# Designing a nanobody against the At3g58240 MATH domain

A surface that mixes oily side chains, charges and exposed backbone poses a chemical problem: covering it displaces water, and buried polar groups then need new partners. Here that surface is a patch of loops and strands on the MATH domain of At3g58240, a MATH domain and coiled-coil domain-containing protein from Arabidopsis thaliana.

Target sequence: DNKFTWVIKNFCSVSPKPIYSDQFLIGGNKWHILAYSKKRDGHQFLCLDLELVDCEFLPSEWRKVVKVSFTVVNFFSKKLSRQIGLKHCFNKKERSKGGSLFHLSELTDKKSGFLVDGEVEIVAQI

Starting nanobody (VHH): DVQLVESGGGLVQAGGSLRLSCAASGFTFSDYYMYWGRQAPGKGREWVSGISRSGDQAAYASSVKGRFTISRDNAKNTLYLQMNNLKPEDTALYYCAKNLGGTRWGPLYWGQGTQVTVSS

In silico complex, binder last:
Amino acid sequence: DNKFTWVIKNFCSVSPKPIYSDQFLIGGNKWHILAYSKKRDGHQFLCLDLELVDCEFLPSEWRKVVKVSFTVVNFFSKKLSRQIGLKHCFNKKERSKGGSLFHLSELTDKKSGFLVDGEVEIVAQI
Amino acid sequence: DVQLVESGGGLVQAGGSLRLSCAASGFTFSDYYMYWGRQAPGKGREWVSGISRSGDQAAYASSVKGRFTISRDNAKNTLYLQMNNLKPEDTALYYCAKNLGGTRWGPLYWGQGTQVTVSS
């Protein structure tokens, strides 16, 4: 199974400076996830990027087309989980790719079901 | 060894109440989300309710919302389900469950179950 699960503890402190998941190996490549906030039109959004680690050990002109999905898991129902998918050609010039998921205010609302016991759970599937 | 032992089932008239208990052992109870499920005759097992590690947040299937309350006592390693305003369609074998991993939704380990029968 090509899944990595990241539990972010004490989530209420996420800022524009990225926090990083542990590194993980999928498809023969080492990855990690970056989580950060981005402000747009007066609202803060959670952003998640997939980043390739240790690229300097790959052959010159390395390229890899990757499909990744990120799921922010909902405690109340799997059907309420929020998912974003992307397809990207990773290479020396573009070692990371991601997107905005949703407003941080929704994510951090305890009644929404995404922030439980001070934790947010993110699943990456490649 | 992980054990989940349900109790408190029985025969009750429609409109009545029951309180189910689940005694947990063999793992650090407070580290796990806990769940109740049920299986009615001729049907598959369905999720009924879940509760966060701390007990501060809970979720319910639409068919039981407002009538059932899940709770836990982490000092006693016990999960509870208070069932009020019971209906004949609530008749089922009720199971408590824990996840096998450390995530919110993963494969579940189920107990043996306790029978709840609701008569008209």

Numbering runs sequentially along each chain, with no antibody scheme. Every substitution is in one of the binder's three recognition loops (CDRs), and each step starts from, and is compared with, the best design so far. All structures and binding effects are computed, and only experiments could confirm them.

## Step 1: Tyr33→Phe + Ala58→Thr

What happens when CDR1 loses a hydroxyl and CDR2 gains one?

Prediction: The modelled interaction is essentially unchanged. Phe33 keeps tyrosine's contact with target Phe75 and adds Val116, while binder position 58 stays peripheral. Elsewhere, binder Asp56 gains a salt bridge to target Lys110, and binder Ser54 loses its hydrogen bond to target Asp117. Neither substitution is kept.

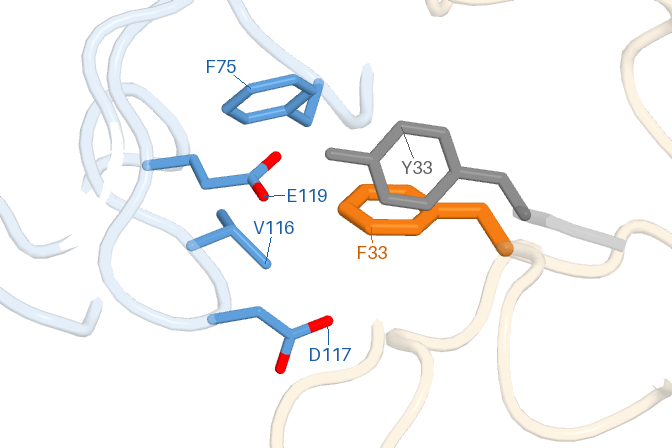
Tyr33→Phe, with the old side chain gray, the new one orange, and target Phe75, Val116, Asp117 and Glu119 blue. Each close-up shows one of several predicted models, with close polar atoms joined by dashes; some don't hold up in repeat predictions, and the text doesn't count them.

## Step 2: Ile51→Trp

How does a large aromatic fare at this CDR2 position?

Prediction: It is predicted to be harmless, without benefit. Isoleucine and tryptophan both only graze target Phe75, so the extra surface seems to go unused. Ile51 stays.

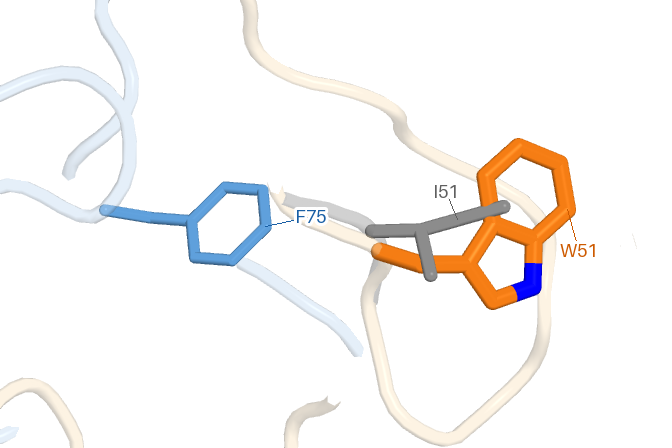
Ile51→Trp beside target Phe75.

## Step 3: Tyr33→Phe

What does removing the CDR1 hydroxyl do alone?

Prediction: Predicted affinity holds steady. Either ring rests on target Phe75, and phenylalanine again reaches Val116, suggesting that the hydroxyl matters little here. Tyr33 remains.

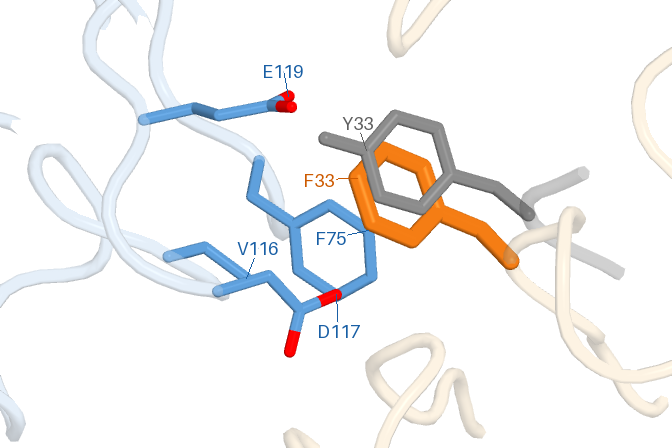
Tyr33→Phe with target Phe75, Val116, Asp117 and Glu119.

## Step 4: Ser52→His

What if an imidazole ring replaces this CDR2 hydroxyl?

Prediction: The predicted effect is negative. Serine lightly contacts target Phe75, Val116 and Asp117, whereas the histidine variant cannot be placed reliably. Crowding is a plausible cause, and Ser52 stays.

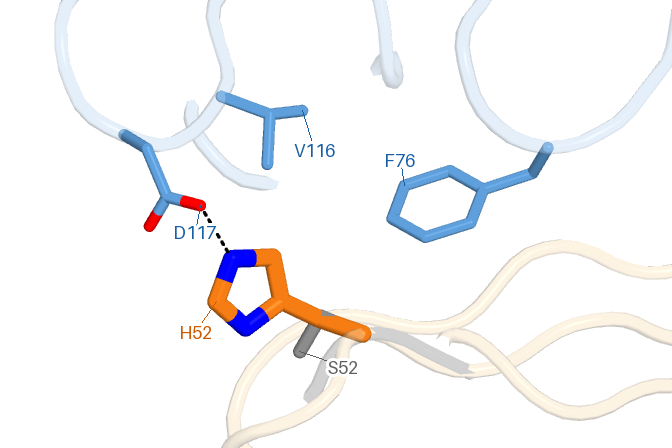
Ser52→His near target Phe76, Val116 and Asp117, with the old binder laid onto the new pose.

## Step 5: Trp105→Glu

How does the site respond when an acid replaces a CDR3 aromatic?

Prediction: Predicted affinity rises slightly. Tryptophan hydrogen-bonds to the backbone of target Asn74 and lies against Phe75, Ser77 and Lys78. Glutamate instead contacts target Val73 and Val123, and its backbone bonds to Glu121. Binder Arg104 gains a salt bridge to target Glu121, which may help offset the lost packing. Glu105 is carried forward.

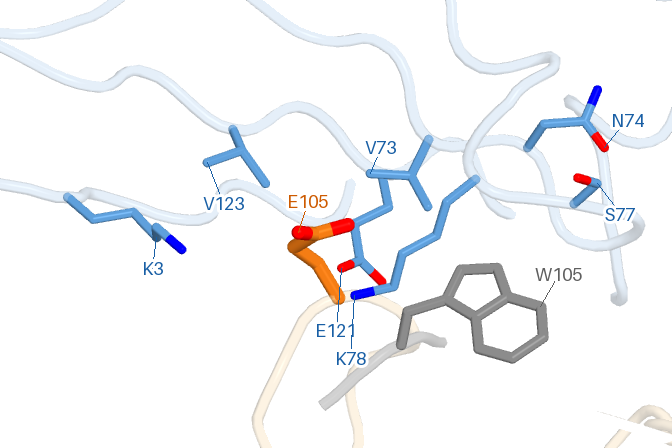
Trp105→Glu among target Val73, Asn74, Ser77, Lys78, Glu121 and Val123.

## Step 6: Arg104→Phe

What follows from trading the neighbouring positive charge for a ring?

Prediction: The predicted effect is neutral. Arginine's salt bridge to target Glu121 and its bonds to the Gly113 and Phe114 backbone disappear. Phenylalanine packs against target Val73, Phe75 and Glu121, and binder Tyr33 and Tyr35 gain bonds to the target backbone. The changes appear to cancel, and Arg104 stays.

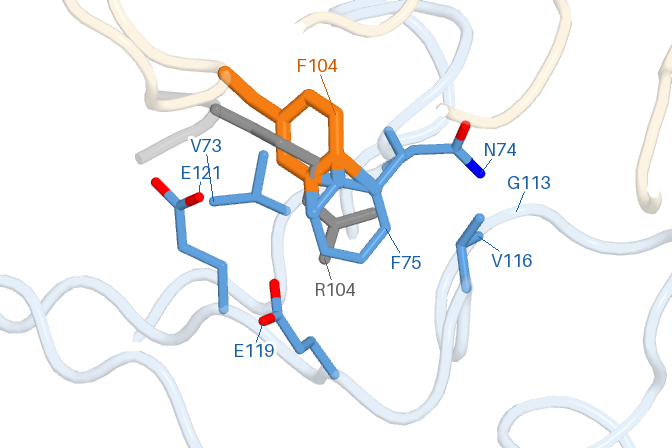
Arg104→Phe with target Val73, Phe75, Gly113, Val116 and Glu121.

## Step 7: Ser54→Thr

Does an added methyl group matter in CDR2?

Prediction: Predicted affinity hardly moves. Serine's hydrogen bond to target Asp117 gives way to a glancing contact, perhaps balanced by a new salt bridge from binder Glu105 to target Lys3. Threonine is not adopted.

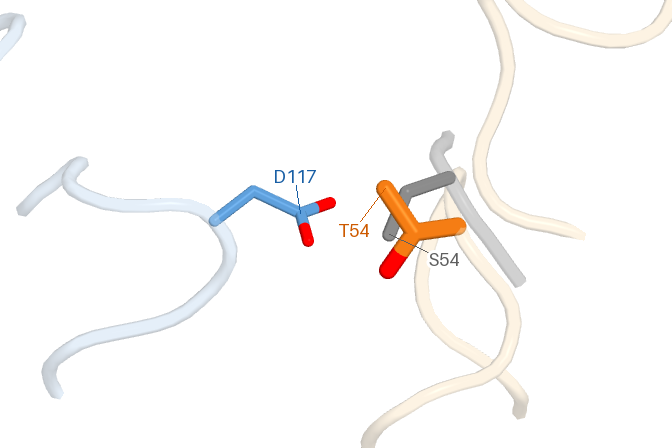
Ser54→Thr beside target Asp117.

## Step 8: Gln57→Lys + Glu105→Lys

What do new lysines in CDR2 and CDR3 do together?

Prediction: The modelled interaction gets much weaker. Beforehand, Gln57 bonds to the target backbone at Lys110, Leu115 and Asp117, and Glu105 contacts target Val73 and Val123. The variant has no dependable pose, and neither lysine can be blamed alone. Both are dropped.

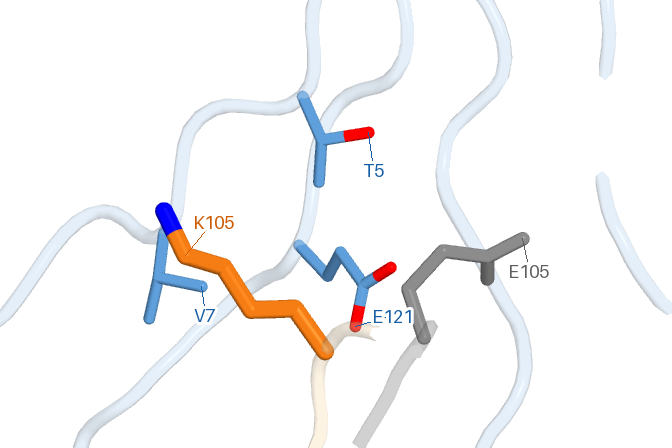
Glu105→Lys near target Thr5, Val7 and Glu121, with the old binder laid onto the new pose.

## Step 9: Gly50→Tyr

What if this CDR2 glycine acquires an aromatic side chain?

Prediction: Predicted affinity falls sharply. Glycine scarcely meets target Phe75, and with tyrosine the binder's placement becomes uncertain. A broad, rigid ring may not fit this space, and it is discarded.

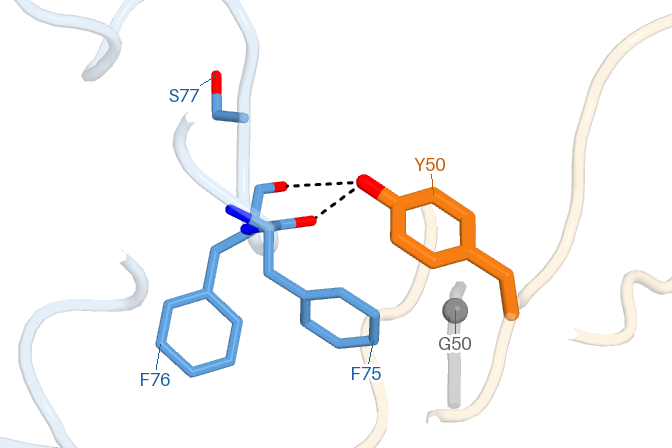
Gly50→Tyr with target Phe75, Phe76 and Ser77.

## Step 10: Gly50→Lys

How does lysine fare in the same place?

Prediction: It is predicted to be helpful. Where glycine offers almost no contact, lysine packs against target Phe75 and Phe76 and hydrogen-bonds to the Phe75 backbone. Its slim, flexible chain probably fits where a ring cannot, bringing a donor to the loop. Some contacts elsewhere are lost, but Lys50 joins Glu105 in the best design so far.

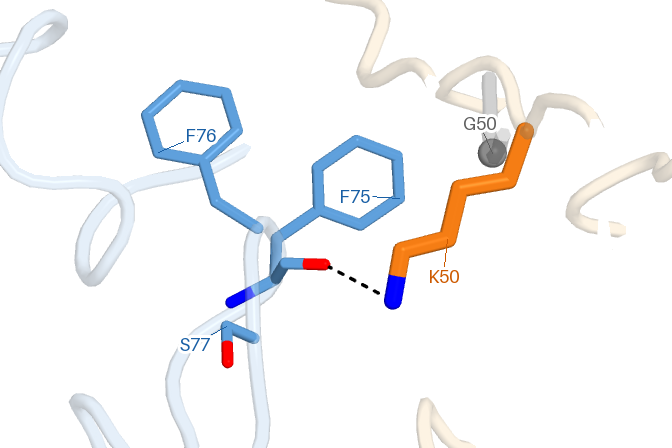
Gly50→Lys with target Phe75, Phe76 and Ser77.

## Step 11: Ser54→Thr

What does threonine do here with Lys50 in place?

Prediction: The modelled interaction is again about as strong. Both residues bond to target Asp117 through side chain and backbone. Threonine adds packing there, while binder Ala59 loses contact with target Phe76. Ser54 remains.

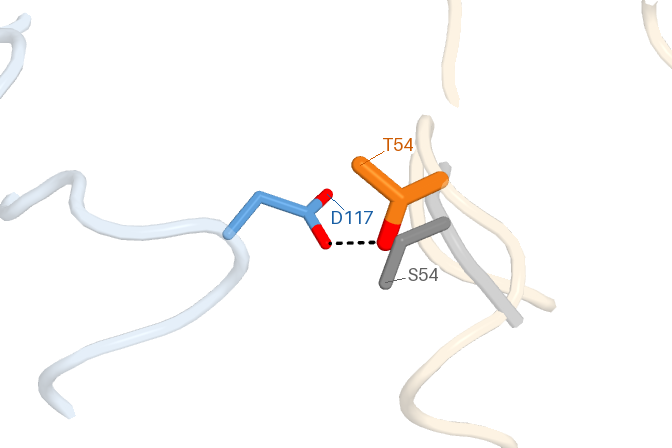
Ser54→Thr next to target Asp117.

## Step 12: Arg104→Phe + Glu105→Trp

What happens when two charged CDR3 residues both become aromatic?

Prediction: The modelled interaction gets much stronger. Phe104 gives up arginine's side-chain hydrogen bonds but covers target Phe75 as well as Val73, Val116 and Glu121. Where glutamate touches only target Val73, Trp105 spans Phe75, Phe76, Ser77 and Lys78 and bonds to the Asn74 backbone.

Neither aromatic shows an advantage without the other in steps 5 and 6, so they may cooperate around target Phe75, although those comparisons also lack binder Lys50. Both are carried forward.

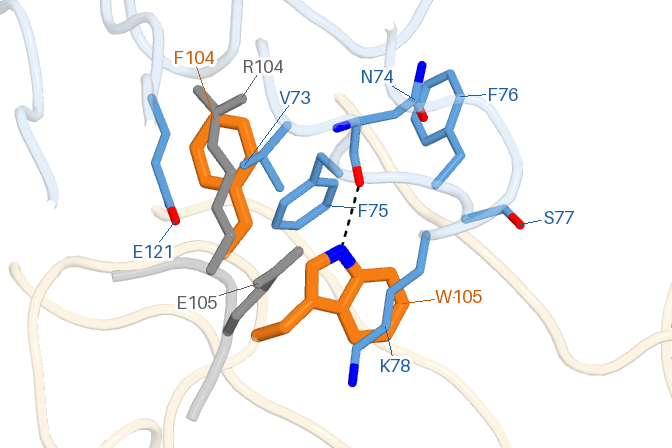
Arg104→Phe + Glu105→Trp with target Val73 through Lys78, and Glu121.

## Step 13: Ser52→Trp

How does the largest side chain fare at position 52 in CDR2?

Prediction: The predicted effect is strongly negative. Serine's light contacts give way to packing against target Phe75, Phe76, Lys110, Val116 and Asp117. However, target Asp117 loses a salt bridge from binder Arg53 and a backbone bond from binder Ser54. Bulk here may disturb the neighbouring polar contacts, which would also fit the histidine result. Ser52 stays.

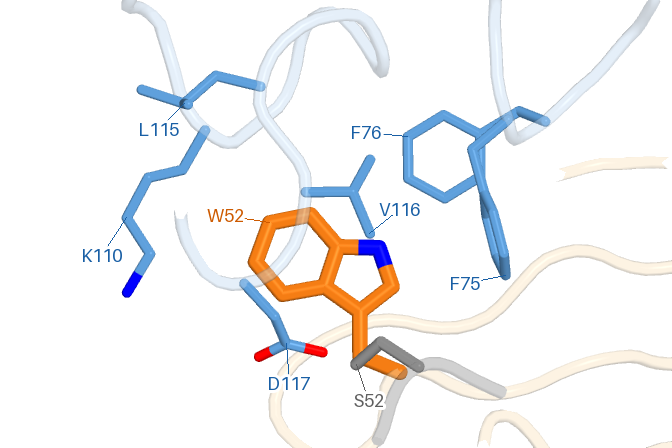
Ser52→Trp among target Phe75, Phe76, Lys110, Leu115, Val116 and Asp117.

## Step 14: Gln57→Val

What if a CDR2 amide becomes a short hydrophobic branch?

Prediction: Predicted affinity stays level. Glutamine bonds to the backbone of target Lys110 and Leu115. Valine cannot, but it keeps the contact with target Val116 and adds Phe75 and Phe76, apparently an even trade. Gln57 is retained.

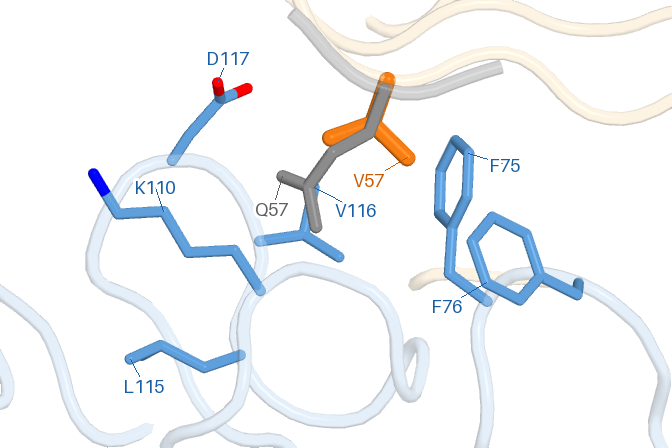
Gln57→Val with target Phe75, Phe76, Lys110, Leu115 and Val116.

## Step 15: Trp105→Met

What does a flexible hydrophobic chain do in place of the CDR3 indole?

Prediction: It is predicted to be very harmful. Methionine contacts target Val73 and Phe75 but loses the Asn74 backbone bond and the packing against Phe76, Ser77 and Lys78. Beside binder Phe104, the indole's breadth and NH donor probably both count. Trp105 stays.

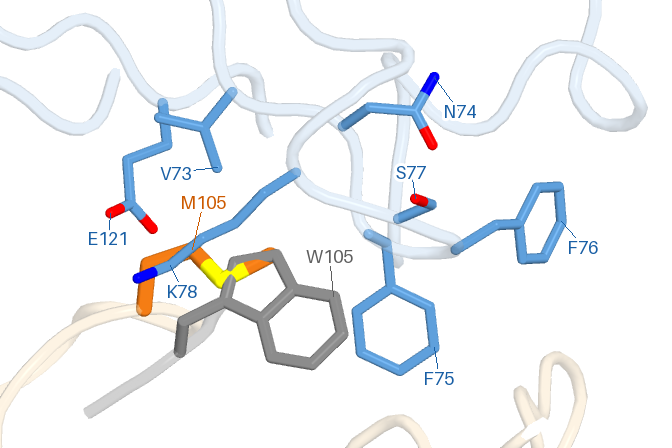
Trp105→Met with target Val73 through Lys78, and Glu121.

## Step 16: Lys50→Val + Ile51→Gly

What comes of shortening two adjacent CDR2 side chains?

Prediction: Predicted affinity falls steeply. Valine still touches target Phe75 but lacks lysine's bond to its backbone, while binder position 51 remains marginal to the interface. The lost bond may matter, or glycine may loosen the loop, and this pair cannot separate the two. Neither substitution is kept.

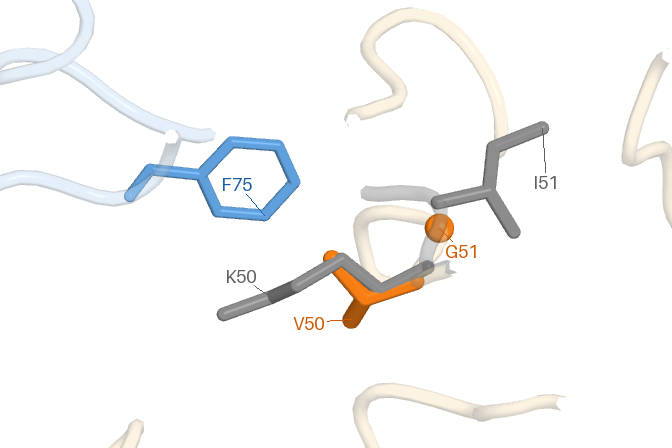
Lys50→Val + Ile51→Gly beside target Phe75.

## Step 17: Arg53→Tyr + Ser54→Tyr

How does the site respond to two tyrosines in CDR2?

Prediction: The modelled interaction gets far weaker. Arg53 forms salt bridges with target Asp117 and Glu119, and Ser54 hydrogen-bonds to that aspartate. No trustworthy pose emerges for the tyrosines, so lost charge pairing and added bulk are only possible causes. The pair is dropped.

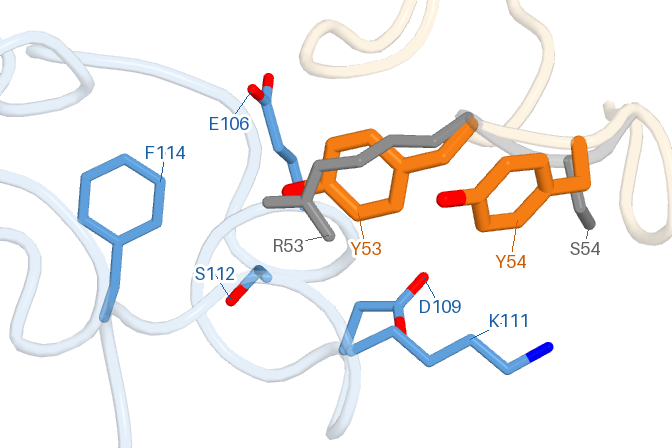
Arg53→Tyr + Ser54→Tyr near target Glu106, Asp109, Lys111, Ser112 and Phe114, with the old binder laid onto the new pose.

## Step 18: Thr103→Gly

What happens when this CDR3 side chain is removed?

Prediction: Predicted affinity falls. Threonine rests against target Glu121, which glycine hardly reaches. Lost packing or a floppier loop could be responsible, and Thr103 remains.

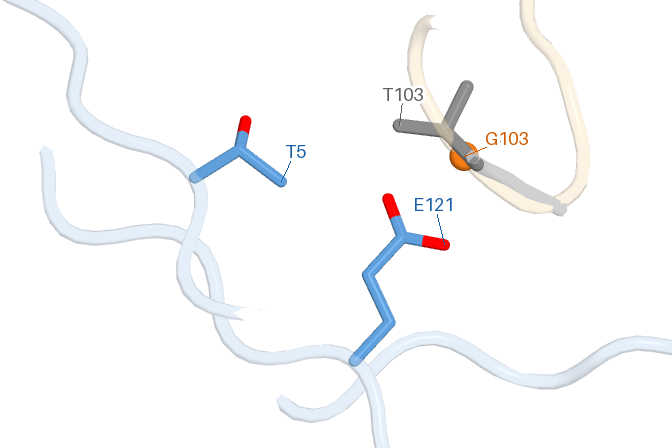
Thr103→Gly with target Thr5 and Glu121.

## Step 19: Ala58→Thr + Phe104→Glu

What does a CDR2 threonine do alongside a CDR3 acid?

Prediction: Together they are predicted to be very harmful. Binder position 58 stays peripheral. Glu104 keeps the contact with target Val73 and its backbone bond to Glu121, but loses packing against Phe75, Val116 and Glu121. An acid on this oily patch near target carboxylates seems the likelier cause, though it is not tested alone. Neither is kept.

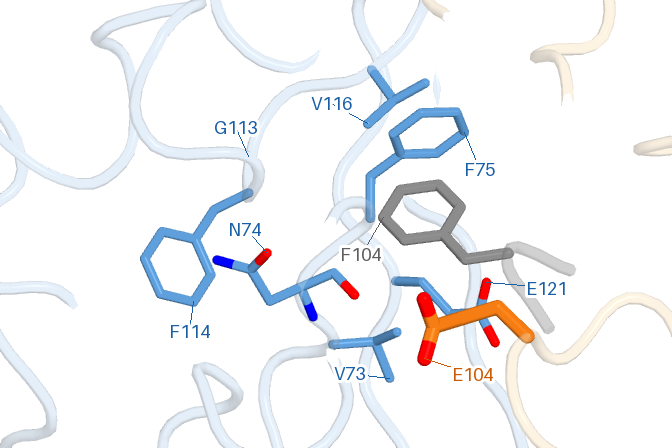
Phe104→Glu with target Val73, Phe75, Val116 and Glu121.

## What this target wants from a binder

The best design overall comes from step 12. It differs from the start by Gly50→Lys + Arg104→Phe, with position 105 back at tryptophan. Its predicted affinity is far higher than the start's, and its interface is modelled with confidence.

Final sequence: DVQLVESGGGLVQAGGSLRLSCAASGFTFSDYYMYWGRQAPGKGREWVSKISRSGDQAAYASSVKGRFTISRDNAKNTLYLQMNNLKPEDTALYYCAKNLGGTFWGPLYWGQGTQVTVSS

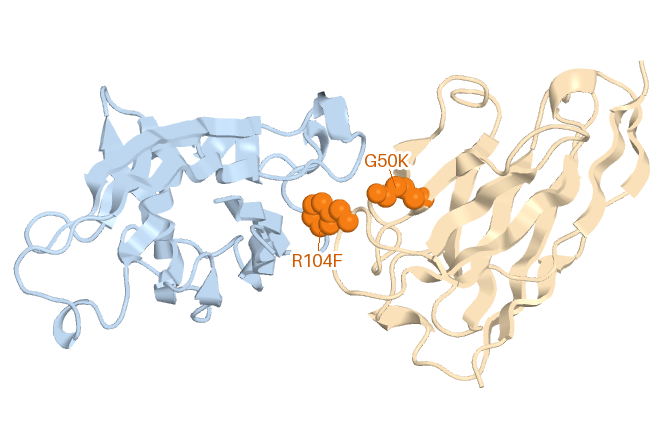
The final complex, with the target pale blue, the binder pale orange, and side chains that differ from the start as orange spheres.

The predictions favor surrounding target Phe75 with aromatic rings: Phe104 and Trp105 together in CDR3, and tyrosine or phenylalanine at binder position 33. They also favor a slender donor, binder Lys50, reaching that target loop's backbone, and binder Thr103 resting on target Glu121.

At the acidic edge, the favored design meets target Asp117 and Glu119 with binder Arg53, supported by a small hydroxyl residue at position 54. Binder position 57 accepts either glutamine's hydrogen bonds or valine's packing.

In the binder, the predictions argue against bulk at 52, tyrosine at 50, glycine at 103 and methionine at 105. They also disfavor lysines at 57 and 105, tyrosines at 53 and 54, Val50 with Gly51, and Thr58 with Glu104, each judged only as a pair.